# An antibody Fv against a DUF5085 family protein

The target was a DUF5085 family protein from Macrococcus canis.

Target sequence: MPEIDMILLPDCAKIELELEKDTWLSDFYEINNFFIDREYYQTGPVVFTKEFLSLDADKYIVYVPLNKEIQDIPELKLQYEELLHVLPTVSTKCLDEDDFEAAYESIREFCKESDLIITNNNFYHVMLDYPGGVLFEIHAQVEAGDSFE

Starting Fv, with VH and VL each numbered sequentially: VH: DVQLQESGPSLVKPSQTLSLTCSVTGDPFTNEYWSWIRKFPGNRLEYMGFVIYDIFTFYNPSLKSRISITRDTSKNQYYLDLNSVTTEDTATYYCANDLFEYWGQGTLVTVSA VL: DIVLTQSPATLSVTPGNSVSLSCRASQSVSRNLHWYQQKSHESPRLLIKYATRLASGIPSRFSGSGSGTDFTLSINSVETEDFGMYFCQQLKKLLMTFGGGTKLEIK

Predicted complex (target, then binder):
Amino acid sequence: MPEIDMILLPDCAKIELELEKDTWLSDFYEINNFFIDREYYQTGPVVFTKEFLSLDADKYIVYVPLNKEIQDIPELKLQYEELLHVLPTVSTKCLDEDDFEAAYESIREFCKESDLIITNNNFYHVMLDYPGGVLFEIHAQVEAGDSFE
Amino acid sequence: DVQLQESGPSLVKPSQTLSLTCSVTGDPFTNEYWSWIRKFPGNRLEYMGFVIYDIFTFYNPSLKSRISITRDTSKNQYYLDLNSVTTEDTATYYCANDLFEYWGQGTLVTVSA
Amino acid sequence: DIVLTQSPATLSVTPGNSVSLSCRASQSVSRNLHWYQQKSHESPRLLIKYATRLASGIPSRFSGSGSGTDFTLSINSVETEDFGMYFCQQLKKLLMTFGGGTKLEIK
């Protein structure tokens, strides 16, 4: 059930990637190895946005929260983001990628019923670890609709 | 830089409404919401809630429907109303910005008959 | 609600010695934990943000560590101006909560 929420993560590496639709999750695990090898450690959930690129690939913006500041690496399309702060959001949870479209629709219905405007249709996906796998928390950034005036 | 100042009565009778004002000066650049926090005798801090714009609110469930936080956009002021107060609402009340880097000086409100 | 448990409740220290204060969360708060100092009759003063980042204007003898559920505030070579109350705060959920505090007092 959708609810009002936020995203707050300090010291993120922001990485622009083009990933294949059938390997993107394993590619995310490879990103973590890159950081560990350089003595950077993930301190919170990975967050990503996904845009259509082609039938075989999508464009991702991936935020990896780290233990410390990282220098920009333009060759890898990696930028330091001091704070990922998105408030307010409407969020809901789902268990896997097959459920993303239903989660998006649920958020849109909640926003419509609540007179909220989605300000960016490129939703954030928060990857939460739990026993048995990964849970996705989907966020849409919102603002108040016209009727609140 | 940003400065916050709480104002309002220092003494309120039980069953009345406690009303406080937070005045903000020094241009709040990217800060979109402002919070109220209170400190009870015995050093317990309690987050009360926030308002974004003048319509998005979040309230501590322990305060139920007694609390209202509002904004006057023309005066750059934020208001706390706490209804039906009891002696248990005696506390020092603070306002703070969204990242808690700036706090007001605090105002002690005593609820007493 | 996320409960923050601070220990010890009171810590007596001779100036010049180093101390560590503990804050433990009932569930993971990632790095979303702030530390505050509050002296008598003053507002809280932000010391450490996001578990490890020194806030602006805070002396480097203060440091923070931890993520997840276990957090530590360290003060290297305590000075007489450092005694007072210390609080942790989680910002993981919209219902933000504070620890019960540690009183740092002169021995």

Every structure and binding outcome here came from prediction, and none was measured.

## VH unchanged, VL R31W

VL R31W, in CDR-L1, made a far poorer predicted binder than the starting Fv, which remained the working design. The arginine had formed a salt bridge with target D11, hydrogen-bonded to the L66 backbone and lain against P10 and T43. With tryptophan, the Fv could not be placed reliably, probably because a rigid, neutral ring could not replace those polar interactions.

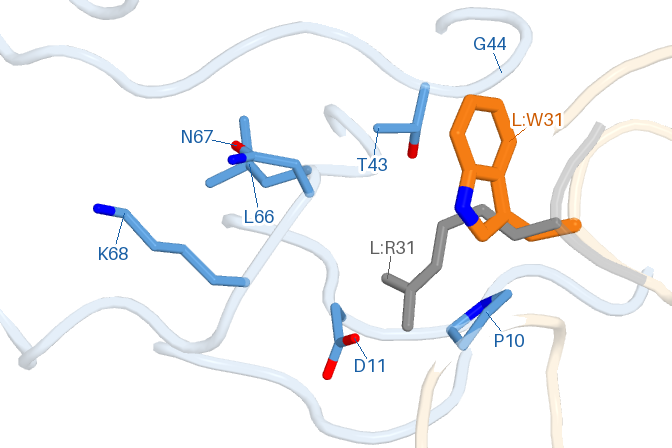
VL R31W near target P10, D11, T43 and L66, with the old side chain gray, the new one orange and target residues blue. In every panel, a dashed line is a polar contact in that particular model; the description keeps to bonds found in a majority of the models.

## VH D54P + VL L94R

Pairing VH D54P in CDR-H2 with VL L94R in CDR-L3 was computed to be strongly unfavorable. VH D54 had made no consistent contact, whereas VL L94 had rested on target I4, D5 and M6. No dependable complex emerged. A charge on that largely nonpolar patch or a proline constraining the loop could each have been responsible.

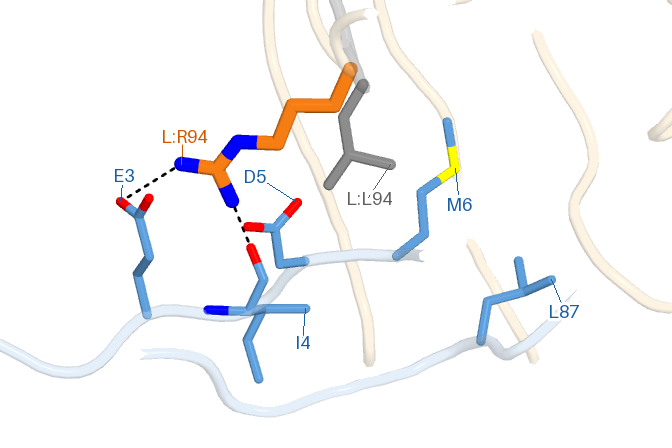
VL L94R beside target I4, D5 and M6.

## VH I55G + VL R53K

The candidate with VH I55G in CDR-H2 and VL R53K in CDR-L2 was a better predicted binder and became the working design. VH position 55 only grazed target A144 and F148, before and after. The lysine kept the arginine's salt bridge to target D11 but lost the one to E82, while VH D54 now sat near the like-charged target E143. These contacts did not explain the gain, and neither mutation was tested alone.

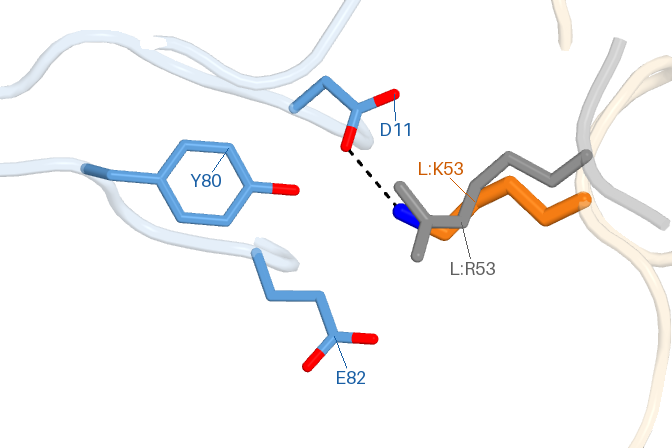
VL R53K with target D11, Y80 and E82.

## VL Y50L + VL L91F

By the model, VL Y50L in CDR-L2 with VL L91F in CDR-L3 left the Fv much less likely to bind. The tyrosine had covered target L8, P10 and L83, and VL L91 had also met L8. The mutant had no convincing binding geometry, suggesting that this hydrophobic patch needed the ring at position 50, lacked room for one at 91, or both.

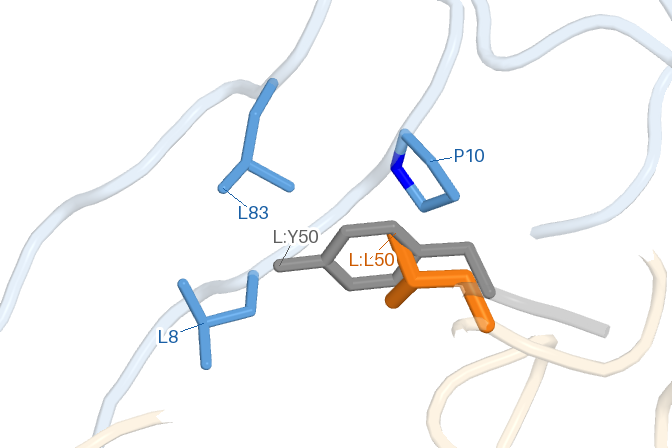
VL Y50L facing target L8, P10 and L83.

## VH L99F

VH L99F, in CDR-H3, was computed to be about neutral and was not kept. The leucine had only brushed target L83 and H85, while the larger phenylalanine settled against both. Filling this space apparently added little.

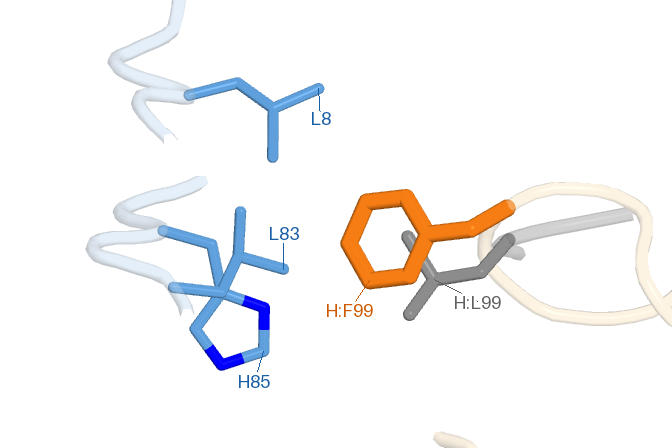
VH L99F near target L8, L83 and H85.

## VH F56Y + VL N32S

Together, VH F56Y in CDR-H2 and VL N32S in CDR-L1 gave a much poorer predicted binder. The phenylalanine had nestled among target I4, P88, L116 and F148, and the asparagine had hydrogen-bonded to the target L8 backbone. The new complex was too uncertain to interpret. The added hydroxyl may have suited its nonpolar surroundings poorly, or serine may have been too short to reach the backbone.

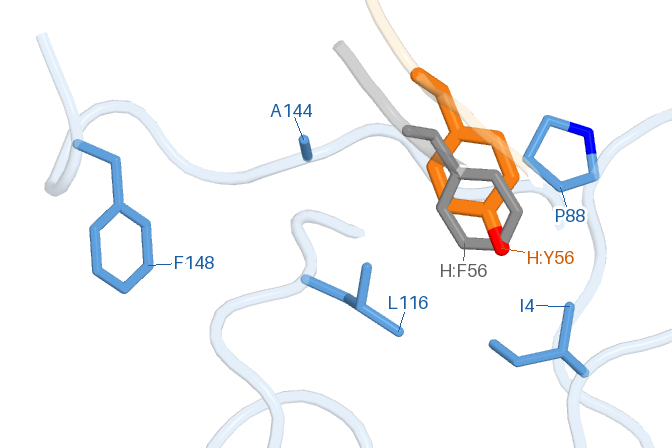
VH F56Y among target I4, P88, L116 and F148.

## VH I52T

VH I52T, in CDR-H2, made binding more likely by the model and was carried forward. Isoleucine had pressed on target P88, whereas threonine made only light contact with L87 and P88. Extra contact was therefore not the explanation, though a smaller, more polar residue may have let the loop sit more comfortably.

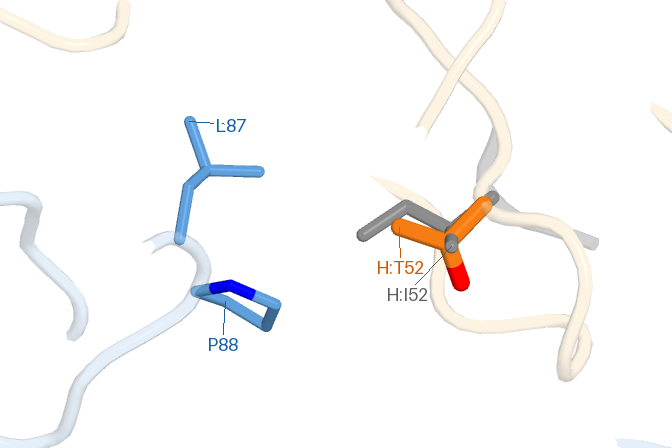
VH I52T beside target L87 and P88.

## VH T52L + VL K93W

Combining VH T52L in CDR-H2 with VL K93W in CDR-L3 proved strongly unfavorable in the computation. Leucine restored close contact with target P88, and tryptophan, like the lysine, merely skimmed target M6. Elsewhere, VH D54 lost its hydrogen bond to the target A144 backbone and VL L94 left target L87, although VL N32 gained contact with target L8. Added bulk at either site may have shifted the interface.

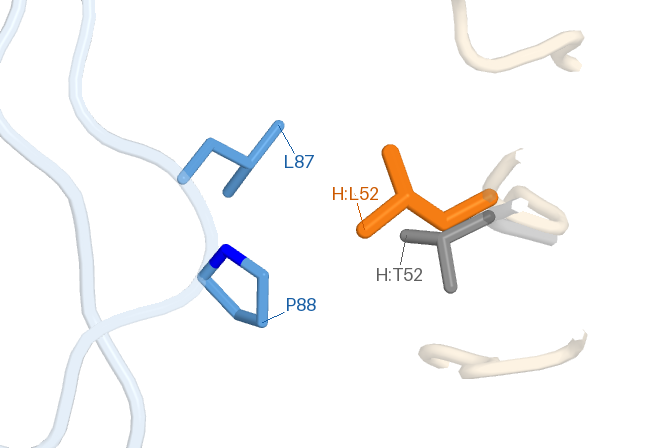
VH T52L next to target L87 and P88.

## VL Y50W + VL L91V

With VL Y50W and VL L91V, the Fv was about as likely to bind, by the model, and the working design stood. Tryptophan covered target L8, P10 and L83 as tyrosine had. Valine traded the leucine's firm contact with target L8 for glancing ones with M6 and L8. Set against Y50L + L91F, this suggested a preference for an aromatic residue at 50, an aliphatic one at 91, or both.

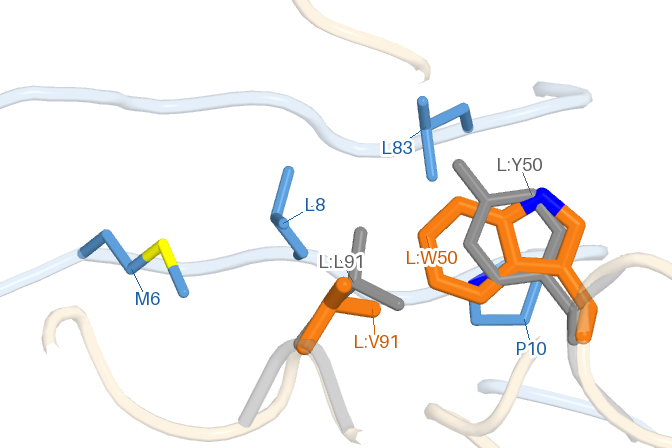
VL Y50W + VL L91V with target M6, L8, P10 and L83.

## VH F56I

VH F56I, in CDR-H2, produced a better predicted binder and entered the working design. Isoleucine retained contact with target P88 and L116 but exchanged I4 and F148 for E143 and A144. VH T52 closed onto target P88 and VH D54 onto target A144, while VL L94 lost target L87. The compact, branched side chain plausibly let CDR-H2 draw closer while keeping the site hydrophobic.

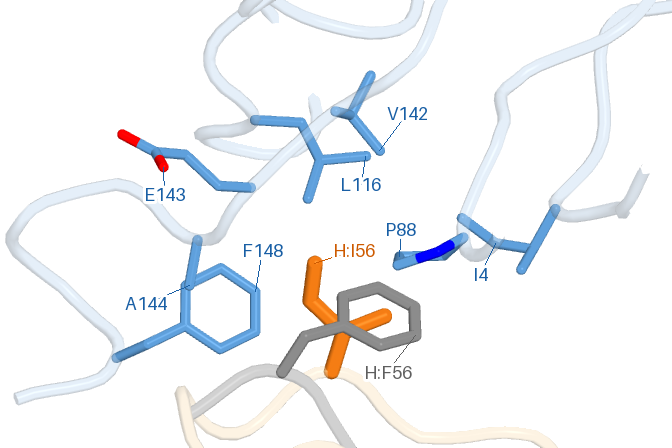
VH F56I among target I4, P88, L116, E143, A144 and F148.

## VH Y33L

VH Y33L, in CDR-H1, gave neither a better nor a poorer predicted binder and was set aside. Leucine lay against target L87 as tyrosine had, although VH F50 lost its own contact there. The aromatic ring and hydroxyl seemed dispensable.

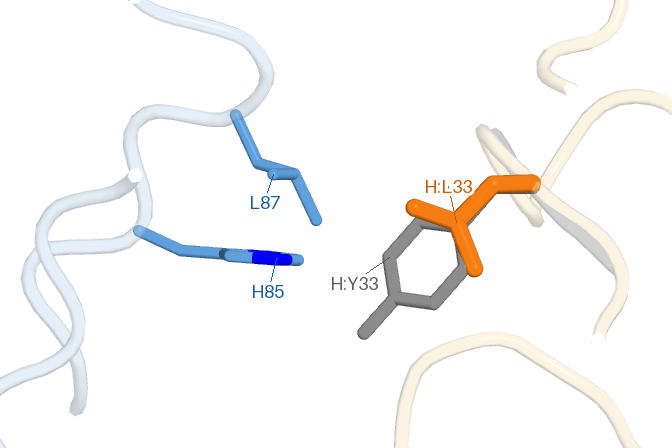
VH Y33L near target H85 and L87.

## VH F50G

Removing a CDR-H2 side chain through VH F50G was roughly neutral in the model, so the phenylalanine stayed. Its contact with target L87 vanished, and VL K93 gained a salt bridge to target D5. Either the ring contributed little or the new ion pair offset its loss.

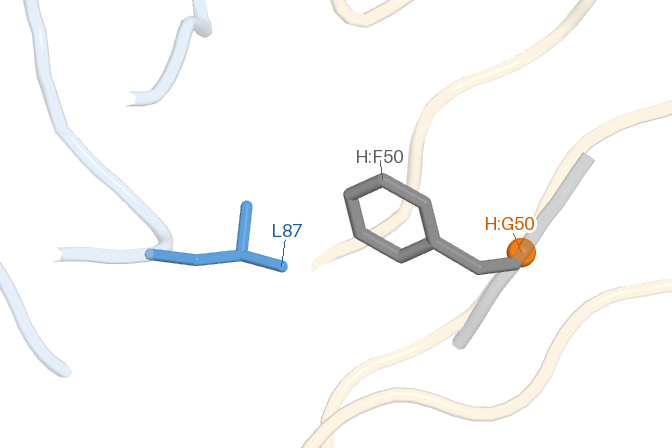
VH F50G beside target L87.

## VL L94V

VL L94V, in CDR-L3, left predicted binding essentially unchanged and was not adopted. The shorter valine held target D5 and M6 but no longer reached I4. VL K93 gained a salt bridge with target E137 and VL M96 met target M6, perhaps compensating.

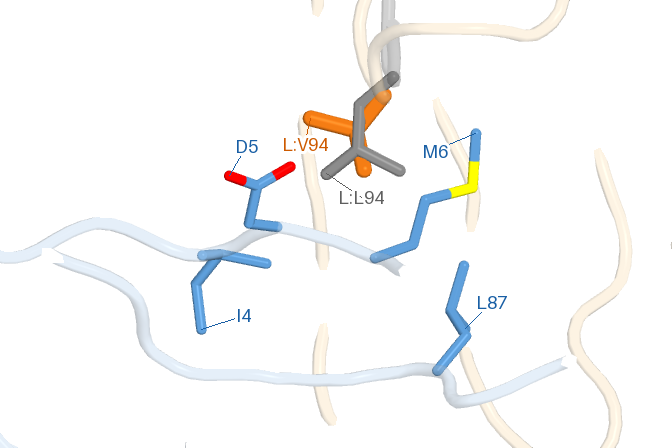
VL L94V alongside target I4, D5 and M6.

## VH D54N + VL L94S

The candidate carrying VH D54N and VL L94S was far less likely to bind, by the model. Asparagine removed the like-charge pairing with target E143 but lost the A144 backbone hydrogen bond, only grazing A144 and F148. Serine replaced the leucine's packing across target I4, D5 and M6 with hydrogen bonds to D5. New salt bridges from VL K93 to target D5 and E137, and contact between VL M96 and target M6, did not rescue it. The lost backbone bond, the lost hydrophobic cover, or both may have been to blame.

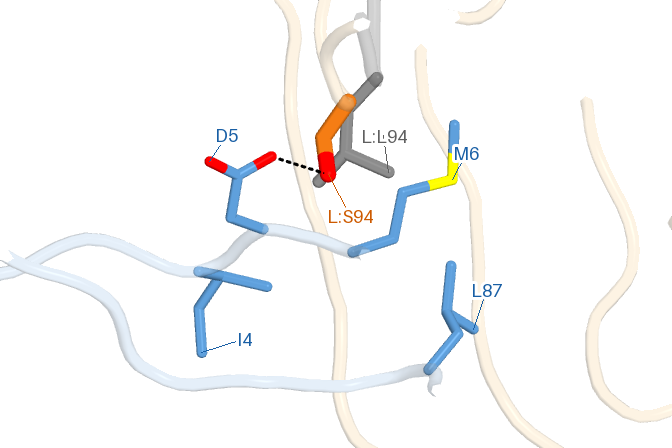
VL L94S with target I4, D5 and M6.

## The resulting design

The best design carried VH I52T + VH I55G + VH F56I + VL R53K. It was a far better predicted binder than the starting Fv, with a confidently modelled interface.

Final sequence: VH: DVQLQESGPSLVKPSQTLSLTCSVTGDPFTNEYWSWIRKFPGNRLEYMGFVTYDGITFYNPSLKSRISITRDTSKNQYYLDLNSVTTEDTATYYCANDLFEYWGQGTLVTVSA VL: DIVLTQSPATLSVTPGNSVSLSCRASQSVSRNLHWYQQKSHESPRLLIKYATKLASGIPSRFSGSGSGTDFTLSINSVETEDFGMYFCQQLKKLLMTFGGGTKLEIK

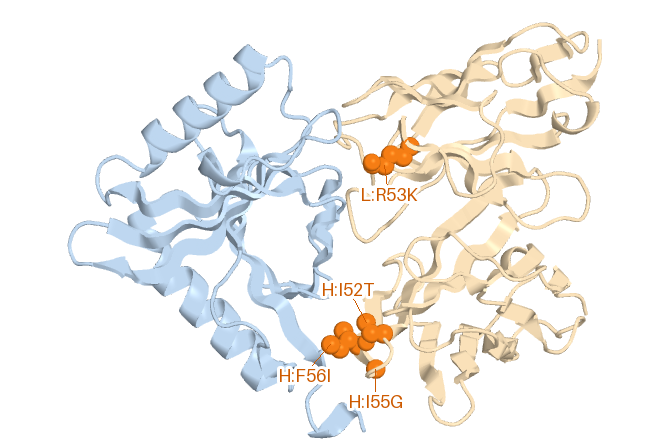
The whole final complex, with the target pale blue, the binder pale orange and side chains that differ from the start as orange spheres.

## What the predictions favored

In VL, the predictions favored positive residues at 31 and 53 beside target D11, with N32 bonding to the target L8 backbone. Aromatic 50 and aliphatic 91 and 94 covered the hydrophobic target surface of I4, M6, L8, P10 and L83. In VH, they favored a compact CDR-H2: threonine at 52 against target P88, isoleucine at 56 against P88 and L116, and aspartate at 54 on the A144 backbone. VH 33, 50 and 99 tolerated the changes tried.

The clearest thing to avoid was tryptophan at VL 31. Judging only from paired mutations, the predictions also argued against charged or polar residues at VL 94, losing the ring at VL 50, adding bulk at VH 52 or VL 91, and replacing VH D54 or VL N32.